# Substitutions in a minibinder against a bacterial metallopeptidase

The target is a bacterial metallopeptidase family protein.

Target sequence: MQISDEHFDKLITRAMDELPQEYISGLDNVAIVQADDPTDEQKQKMHIDDHHLLLGLYEGIPLPARGAGYTFVLPDKITLFKHPLLKVSHDEHEFFEQVKRTLWHEMAHFYGLSHSDMDRLQQKNS

Starting binder sequence: NPPFLNFKMPRGKAKSDEDFELRLKIAEEALEQAEKEGDKRQAMAVRIFIYILKIQWEEFKKKNQ

In silico complex, binder last:
Amino acid sequence: MQISDEHFDKLITRAMDELPQEYISGLDNVAIVQADDPTDEQKQKMHIDDHHLLLGLYEGIPLPARGAGYTFVLPDKITLFKHPLLKVSHDEHEFFEQVKRTLWHEMAHFYGLSHSDMDRLQQKNS
Amino acid sequence: NPPFLNFKMPRGKAKSDEDFELRLKIAEEALEQAEKEGDKRQAMAVRIFIYILKIQWEEFKKKNQ
């Protein structure tokens, strides 16, 4: 199965629209980006070995750890990895559900939420 | 390769029309730069960033009516 960058971008936008809007509107200086694959550096930082897939990644300063000051900073980013997401998906419907689940999971890292908190706020994702 | 998302944004959410307009201007300039450089993936990311800015501003206005 193949998904164009333009189609993936549309699916990301649709996933944002279907996720709880309070958490979408609460993203503070966070960009959502696509990439083909994680880098070796990203996998190393997340302790991902050759037997595990990294579907998405939040890189930034989680909301509870941010200071009170008003400063100009580069956006944090949530990266969604196209090839890992395709690898775990049998069709476009499953790919979209994986995009939505992965986006939600990485957003929860921004909020400093635990895995169990994420499960309570939404349907279980494992 | 060009630096990814190399624009700086004030921390926190927009608190006024002027603050929102500043944030939107910064992001729109980043979009123009990404399009000028032919970086389609960066342009897509900035368009989504702008979409989020607009959602945030509409929610703020709703909550503060």
């Amino acid at each position: 199965m193949q998904i164009s960058d333009e189609h993936f971008d549309k699916l990301i936008t649709r996933a944002m629209d279907e996720l709880p809007q309070e958490y979408i509107s609460g993203l503070d200086n966070v960009a959502i980006v696509q990439a083909d694959d994680p880098t070796d550096e990203q996998k190393q930082k997340m302790h991902i070995d050759d037997h595990h897939l990294l579907l998405g990644l939040y890189e930034g300063i989680p909301l509870p750890a941010r200071g009170a000051g008003y400063t100009f900073v580069l956006p944090d980013k949530i990266t969604l990895f196209k090839h890992p997401l395709l690898k775990v998906s049998h069709d476009e419907h499953e790919f979209f559900e994986q995009v939505k689940r992965t986006l939600w999971h990485e957003m929860a890292h921004f909020y400093g939420l635990s895995h169990s908190d994420m499960d309570r706020l939404q349907q279980k994702n494992s | 390769n060009p630096p990814f998302l190399n624009f700086k944004m004030p921390r926190g959410k927009a608190k006024s029309d002027e603050d929102f307009e500043l944030r939107l201007k910064i992001a729109e300039e980043a979009l123009e730069q990404a399009e000028k450089e032919g970086d389609k993936r960066q342009a897509m990311a900035v368009r989504i960033f702008i979409y989020i800015l607009k959602i945030q501003w509409e929610e703020f206005k709703k909550k503060n009516q």

Every structure and binding outcome described here is a computed prediction, not a measurement.

## The binder's loop and second helix

How does the starting binder, our first baseline, respond to N6F+F49Y, in its loop and second helix?

Result: The candidate ranks far worse, with no reliable binding pose. In the baseline, binder Asn6 only grazes target Leu74, while binder Phe49 rests against target Asn29, Val30, Ala31 and Pro75. Tyrosine's hydroxyl may fit poorly in that largely nonpolar patch, but the two substitutions cannot be separated here.

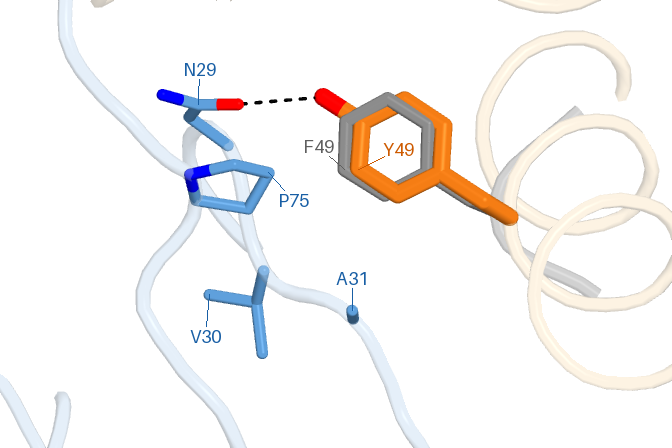
F49Y beside target Asn29, Val30, Ala31 and Pro75, with the old side chain gray, the new one orange and target residues blue. Here and below, any dashes link polar atoms that lie close in one sampled model; only those that persist from model to model count as bonds in the text.

What about P10L in the loop together with Q56D in the second helix?

Result: This pair also ranks far worse and cannot be placed with confidence. Binder Pro10 normally lies against target Tyr70 and Phe72, and binder Gln56 hydrogen-bonds to the backbone of target Ser25 and Leu27. Aspartate is shorter than glutamine and lacks its hydrogen-bond donor, so it probably cannot reproduce those bonds.

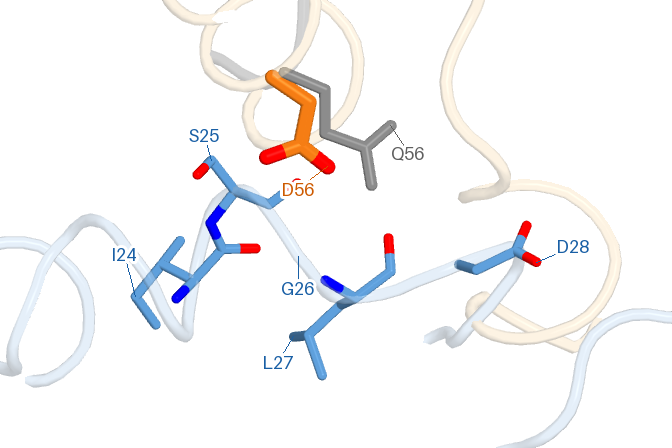
Q56D, laid onto the baseline's pose, near target Ser25, Leu27 and Asp28.

## The second helix and the target's acidic face

What happens with Y51K alone, midway along the second helix?

Result: It ranks better and becomes the baseline. Binder Tyr51 touched target Met16 and hydrogen-bonded to target Asp17. Lysine lies along target Thr13 and Met16 and forms a salt bridge, a pairing of opposite charges, with Asp17. That pairing plausibly explains the gain, which comes even though binder Phe4 loses its contacts with target Val33 and Lys77.

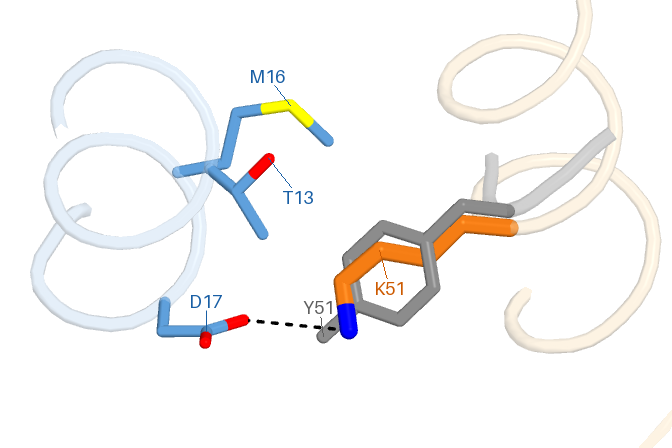
Y51K beside target Thr13, Met16 and Asp17.

How does M44T+F49T+K51Y, all in the same helix, compare?

Result: The ranking is far worse, and no dependable pose emerges. The candidate gives up the new salt bridge and shortens two binder side chains: Met44, which lay against target Asp5, Glu6 and Asp9, and Phe49. The starting design held its pose with Tyr51, so suspicion falls on the threonines, which may be too small to cover these surfaces.

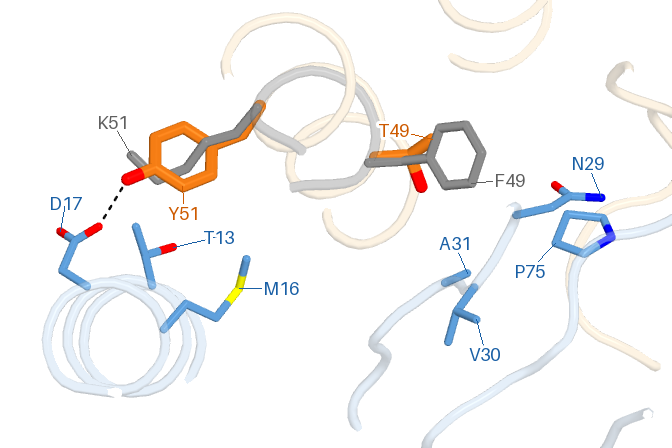
K51Y and F49T with target Thr13, Met16, Asp17, Asn29, Val30, Ala31 and Pro75.

What does R41K+M44R do near the start of this helix?

Result: It ranks far worse. Binder Arg44 gains a salt bridge to target Asp9, but the contacts Met44 made with target Asp5 and Glu6 disappear. Binder Lys41 makes no lasting contact, whereas Arg41 paired with target Asp5 and Asp36 and touched Gln34 and Ala35. A new charge pair need not help when neighboring contacts are lost.

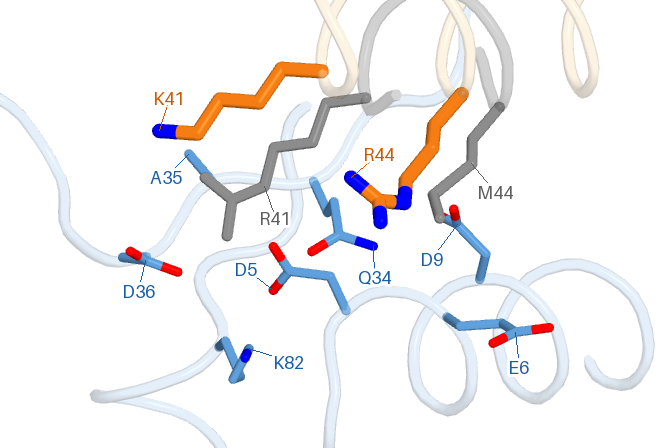
M44R and R41K near target Asp5, Glu6, Asp9, Gln34 and Asp36.

Farther along the helix, what comes of I48R+I55F?

Result: This candidate ranks better, and both substitutions enter the baseline. Binder Ile48 touched target Ile12, Met16 and Ile32. Arginine's long stem lies against target Ile12, Thr13 and Met16, and the residue adds a salt bridge to Asp9 and a hydrogen bond to the Ile32 backbone. It seems well matched to a greasy patch with a polar rim. Binder Phe55 also adds target Gln21 to the existing contact with Ser25, so either change may contribute.

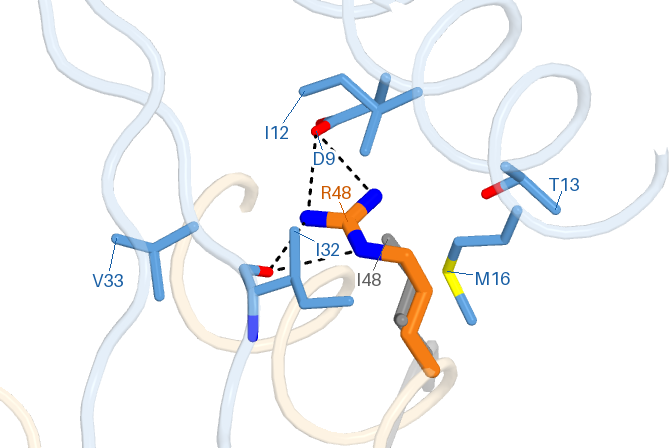
I48R among target Asp9, Ile12, Thr13, Met16 and Ile32.

What follows from F4I in the loop combined with K51L?

Result: The ranking is about the same, so the baseline stays. Neither phenylalanine nor isoleucine at binder position 4 holds a steady contact, and binder Leu51 loses the salt bridge to target Asp17. The contacts do not explain why that loss costs so little, but the bridge appears dispensable in this setting.

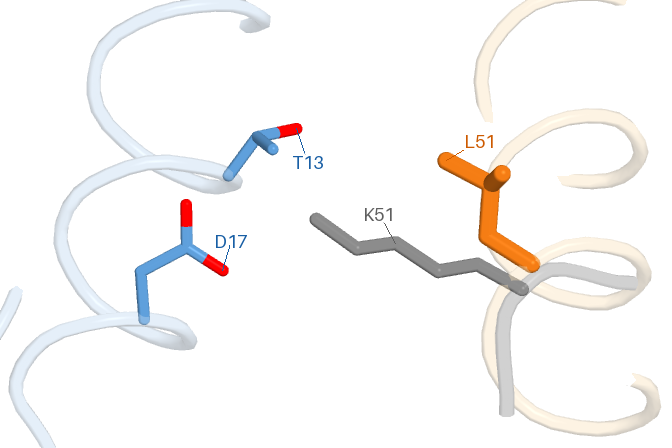
K51L near target Thr13 and Asp17.

## The loop and the edges of the helix interface

How does the binder take P10A in the loop plus F55Y in the second helix?

Result: It ranks level with the baseline and is not kept. Binder Ala10 still meets target Tyr70 and Phe72, while binder Tyr55 only brushes target Gln21 and Ser25. Binder Met9 gains a backbone hydrogen bond with target Asn29. Proline is evidently not essential at position 10, which leaves leucine's bulk or Q56D as possible causes of the earlier collapse.

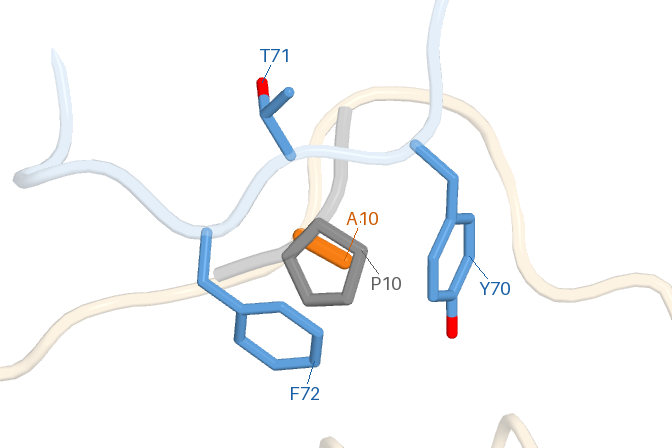
P10A beside target Tyr70, Thr71 and Phe72.

What is the effect of P3N+K8Y+G12A, all within the loop?

Result: There is no clear change in rank. Binder Tyr8 lies against target Phe72, Val73 and Leu74 as lysine did, suggesting that this contact does not need a charge. Binder position 3 loses a faint touch on target Lys77, and binder Ala12 lacks glycine's backbone hydrogen bond to target Asp28. Binder Lys13 now touches Asp28, perhaps compensating.

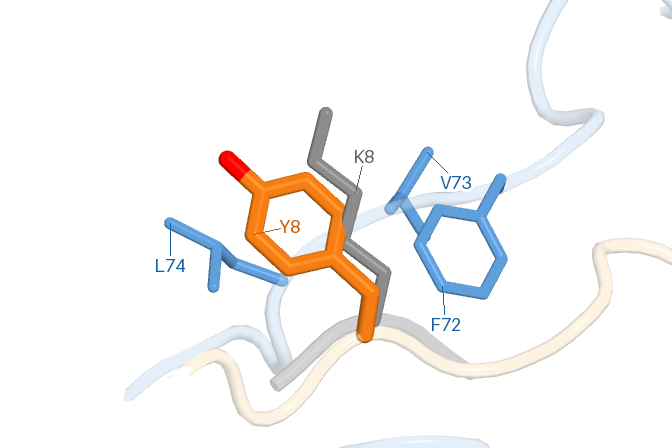
K8Y beside target Phe72, Val73 and Leu74.

And N6Y by itself, in the same loop?

Result: The candidate ranks about the same. Like asparagine, binder Tyr6 merely skims target Leu74, so the ring adds little. Since an aromatic residue is tolerated here, F49Y becomes the likelier cause of the poor N6F+F49Y outcome, although that remains an inference.

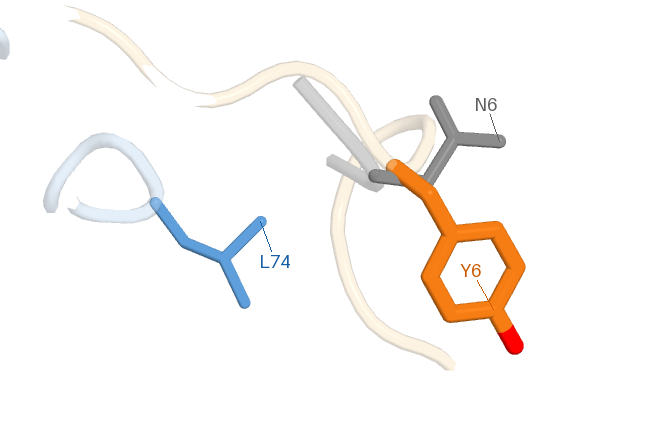
N6Y near target Leu74.

Back on the second helix, how does R41K+M44Y+F55L fare?

Result: It ranks better, and all three substitutions are carried forward. Binder Lys41 keeps the salt bridges to target Asp5 and Asp36. It gives up arginine's hydrogen bond to target Gln34, but also its closeness to the like-charged target Lys82. Binder Tyr44 covers target Glu6 as well as Asp9. Binder Leu55 makes only light contact around target Ser25, while binder Ile52 gains a contact with target Leu27. No single change can take the credit, but R41K has now accompanied both a loss and a gain, so its effect may depend on its neighbor at position 44.

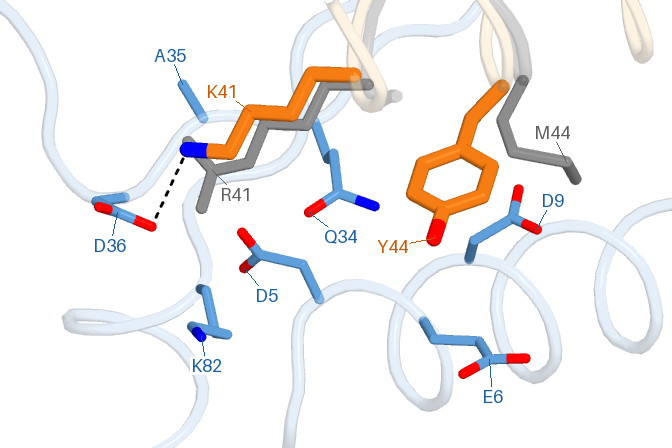
R41K and M44Y near target Asp5, Glu6, Asp9, Gln34, Asp36 and Lys82.

What does R11I change in the loop?

Result: The rank holds about steady, and Arg11 stays. Isoleucine removes a positive charge from beside target Arg66, while keeping the contact with target Val73 and the backbone hydrogen bond to target Thr71. Relieving that repulsion brings no clear benefit, perhaps because the position works mainly through its backbone.

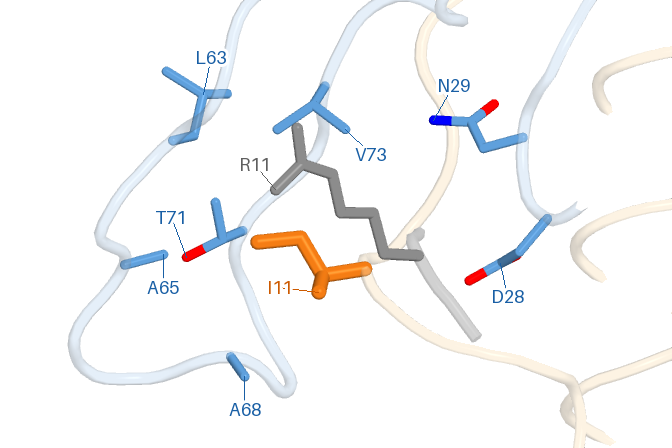
R11I near target Asp28, Asn29, Thr71 and Val73.

## The loop and the far end of the second helix

What happens when F7Y+K8R+Q56M alters both regions?

Result: This combination ranks far worse and yields no trustworthy pose. In the baseline, binder Phe7 rests on target Pro75 and binder Lys8 on target Phe72, Val73 and Leu74, and either contact could be disturbed. Methionine at binder position 56 is close to glutamine in size, but lacks the amide that bonds to the target backbone.

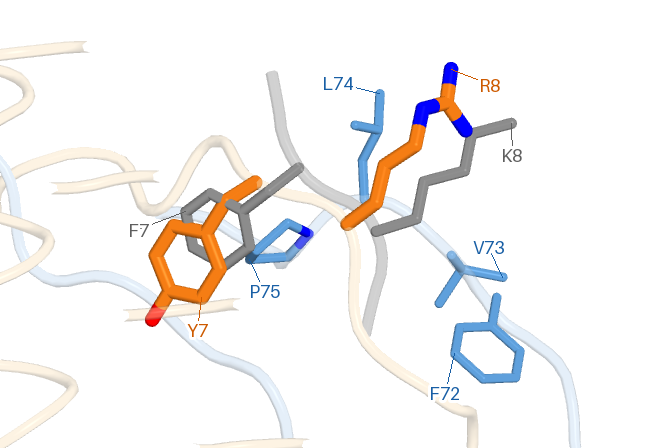
K8R and F7Y, laid onto the baseline's pose, beside target Phe72, Val73, Leu74 and Pro75.

How about K8L in the loop with E59H toward the helix's end?

Result: It ranks far worse. Binder Leu8 touches target Phe72 and Leu74 but misses Val73, which both lysine and tyrosine reached. Binder His59 rests against target Gln21 and Ser25, without glutamate's hydrogen bond to Ser25. A few contacts appear elsewhere, but the binder loses its links from Pro10 to target Tyr70, Gly12 to target Asp28 and Lys41 to target Asp5. Either substitution might be shifting the fit.

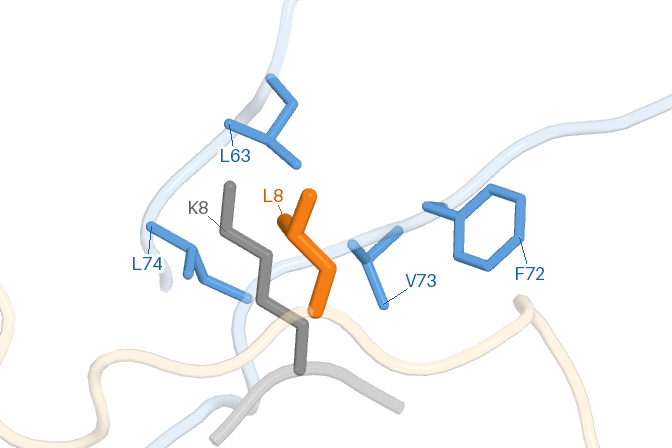
K8L near target Leu63, Phe72, Val73 and Leu74.

What comes of P3V in the loop and D19F in the first helix?

Result: The two designs rank about equally, so the baseline stands. Binder Val3 reaches target Val33, where proline had no stable contact, and binder Phe19 settles against target Tyr70, which aspartate only grazed. Binder Arg23 also pairs with target Asp28. However, binder Ala45 loses its contact with Val33, so some of the gain may be only an exchange.

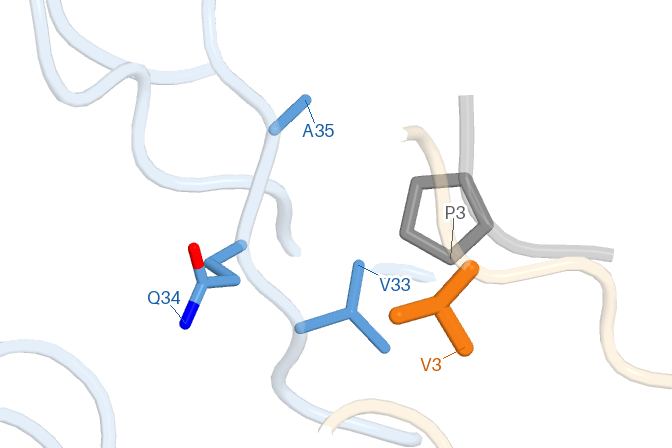
P3V beside target Val33, Gln34 and Ala35.

What does Q56Y do on its own?

Result: The candidate ranks far worse, with no credible pose, and here the cause is a single substitution. Tyrosine can form hydrogen bonds, but its large, rigid ring probably cannot match the way binder Gln56 meets the backbone of target Ser25 and Leu27. The candidates carrying aspartate or methionine here also lost their pose, consistent with a need for glutamine's particular reach and amide.

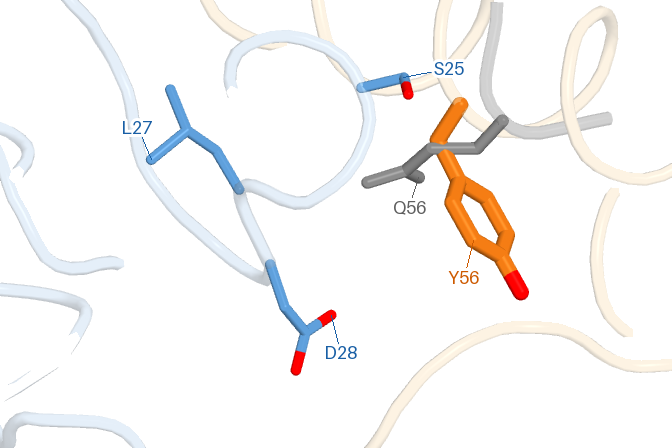
Q56Y near target Ser25, Leu27 and Asp28.

## Across both helices

How does L22M in the first helix combine with R48Y+L55I in the second?

Result: The ranking is essentially unchanged, and the baseline is kept. Binder Tyr48 retains the contacts with target Ile12, Met16 and Ile32. It hydrogen-bonds to target Asp9 in place of the salt bridge and loses the bond to the Ile32 backbone. Binder Met22 and Ile55 make firmer contact with target Phe72 and Ser25, respectively. Position 48 may therefore accept more than one large side chain with a polar tip.

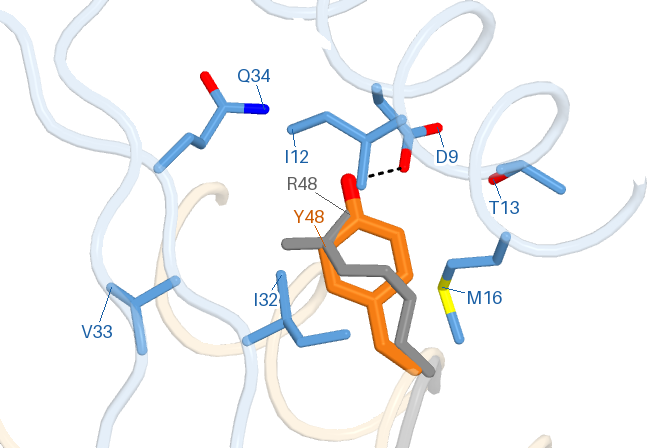
R48Y among target Asp9, Ile12, Met16 and Ile32.

## What this target wants from a binder

The best design is the baseline reached with R41K+M44Y+F55L. It differs from the start by R41K+M44Y+I48R+Y51K+I55L, ranks far better, and has a confidently predicted interface.

Final binder sequence: NPPFLNFKMPRGKAKSDEDFELRLKIAEEALEQAEKEGDKKQAYAVRRFIKILKLQWEEFKKKNQ

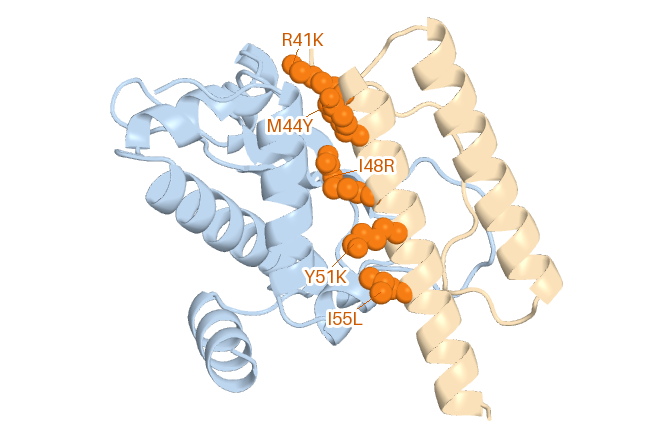
The final complex, with the target pale blue, the binder pale orange and the side chains that differ from the start as orange spheres.

The predictions favor a helix that meets the target's acidic residues while covering the nonpolar surface beside them. On the binder, that means Lys41 between target Asp5 and Asp36, an uncharged Tyr44 over target Glu6 and Asp9, and a large, polar-tipped residue such as Arg48 spanning target Ile12, Met16, Ile32 and Asp9. Lysine is favored over tyrosine at binder position 51, opposite target Asp17, although leucine is tolerated.

They most clearly favor keeping binder Gln56 against the backbone of target Ser25 and Leu27. Binder Phe49 on target Asn29 to Ala31 and Pro75 also looks worth preserving, though it was only changed alongside other residues. Binder Ile52 supplies nonpolar contact with target Met16 and Leu27, while position 55 accepts several bulky side chains.

In the binder's loop, the favored arrangement keeps backbone hydrogen bonds from Met9 to target Val73 and from position 11 to target Thr71, with lysine or tyrosine at position 8 lying across target Phe72 to Leu74. Changes tried at binder positions 3, 4 and 11 bring no clear predicted gain, nor does N6Y. The predictions argue against replacing Gln56 or Phe49 and, less certainly, against threonine or arginine at position 44 and the pairing of K8L with E59H.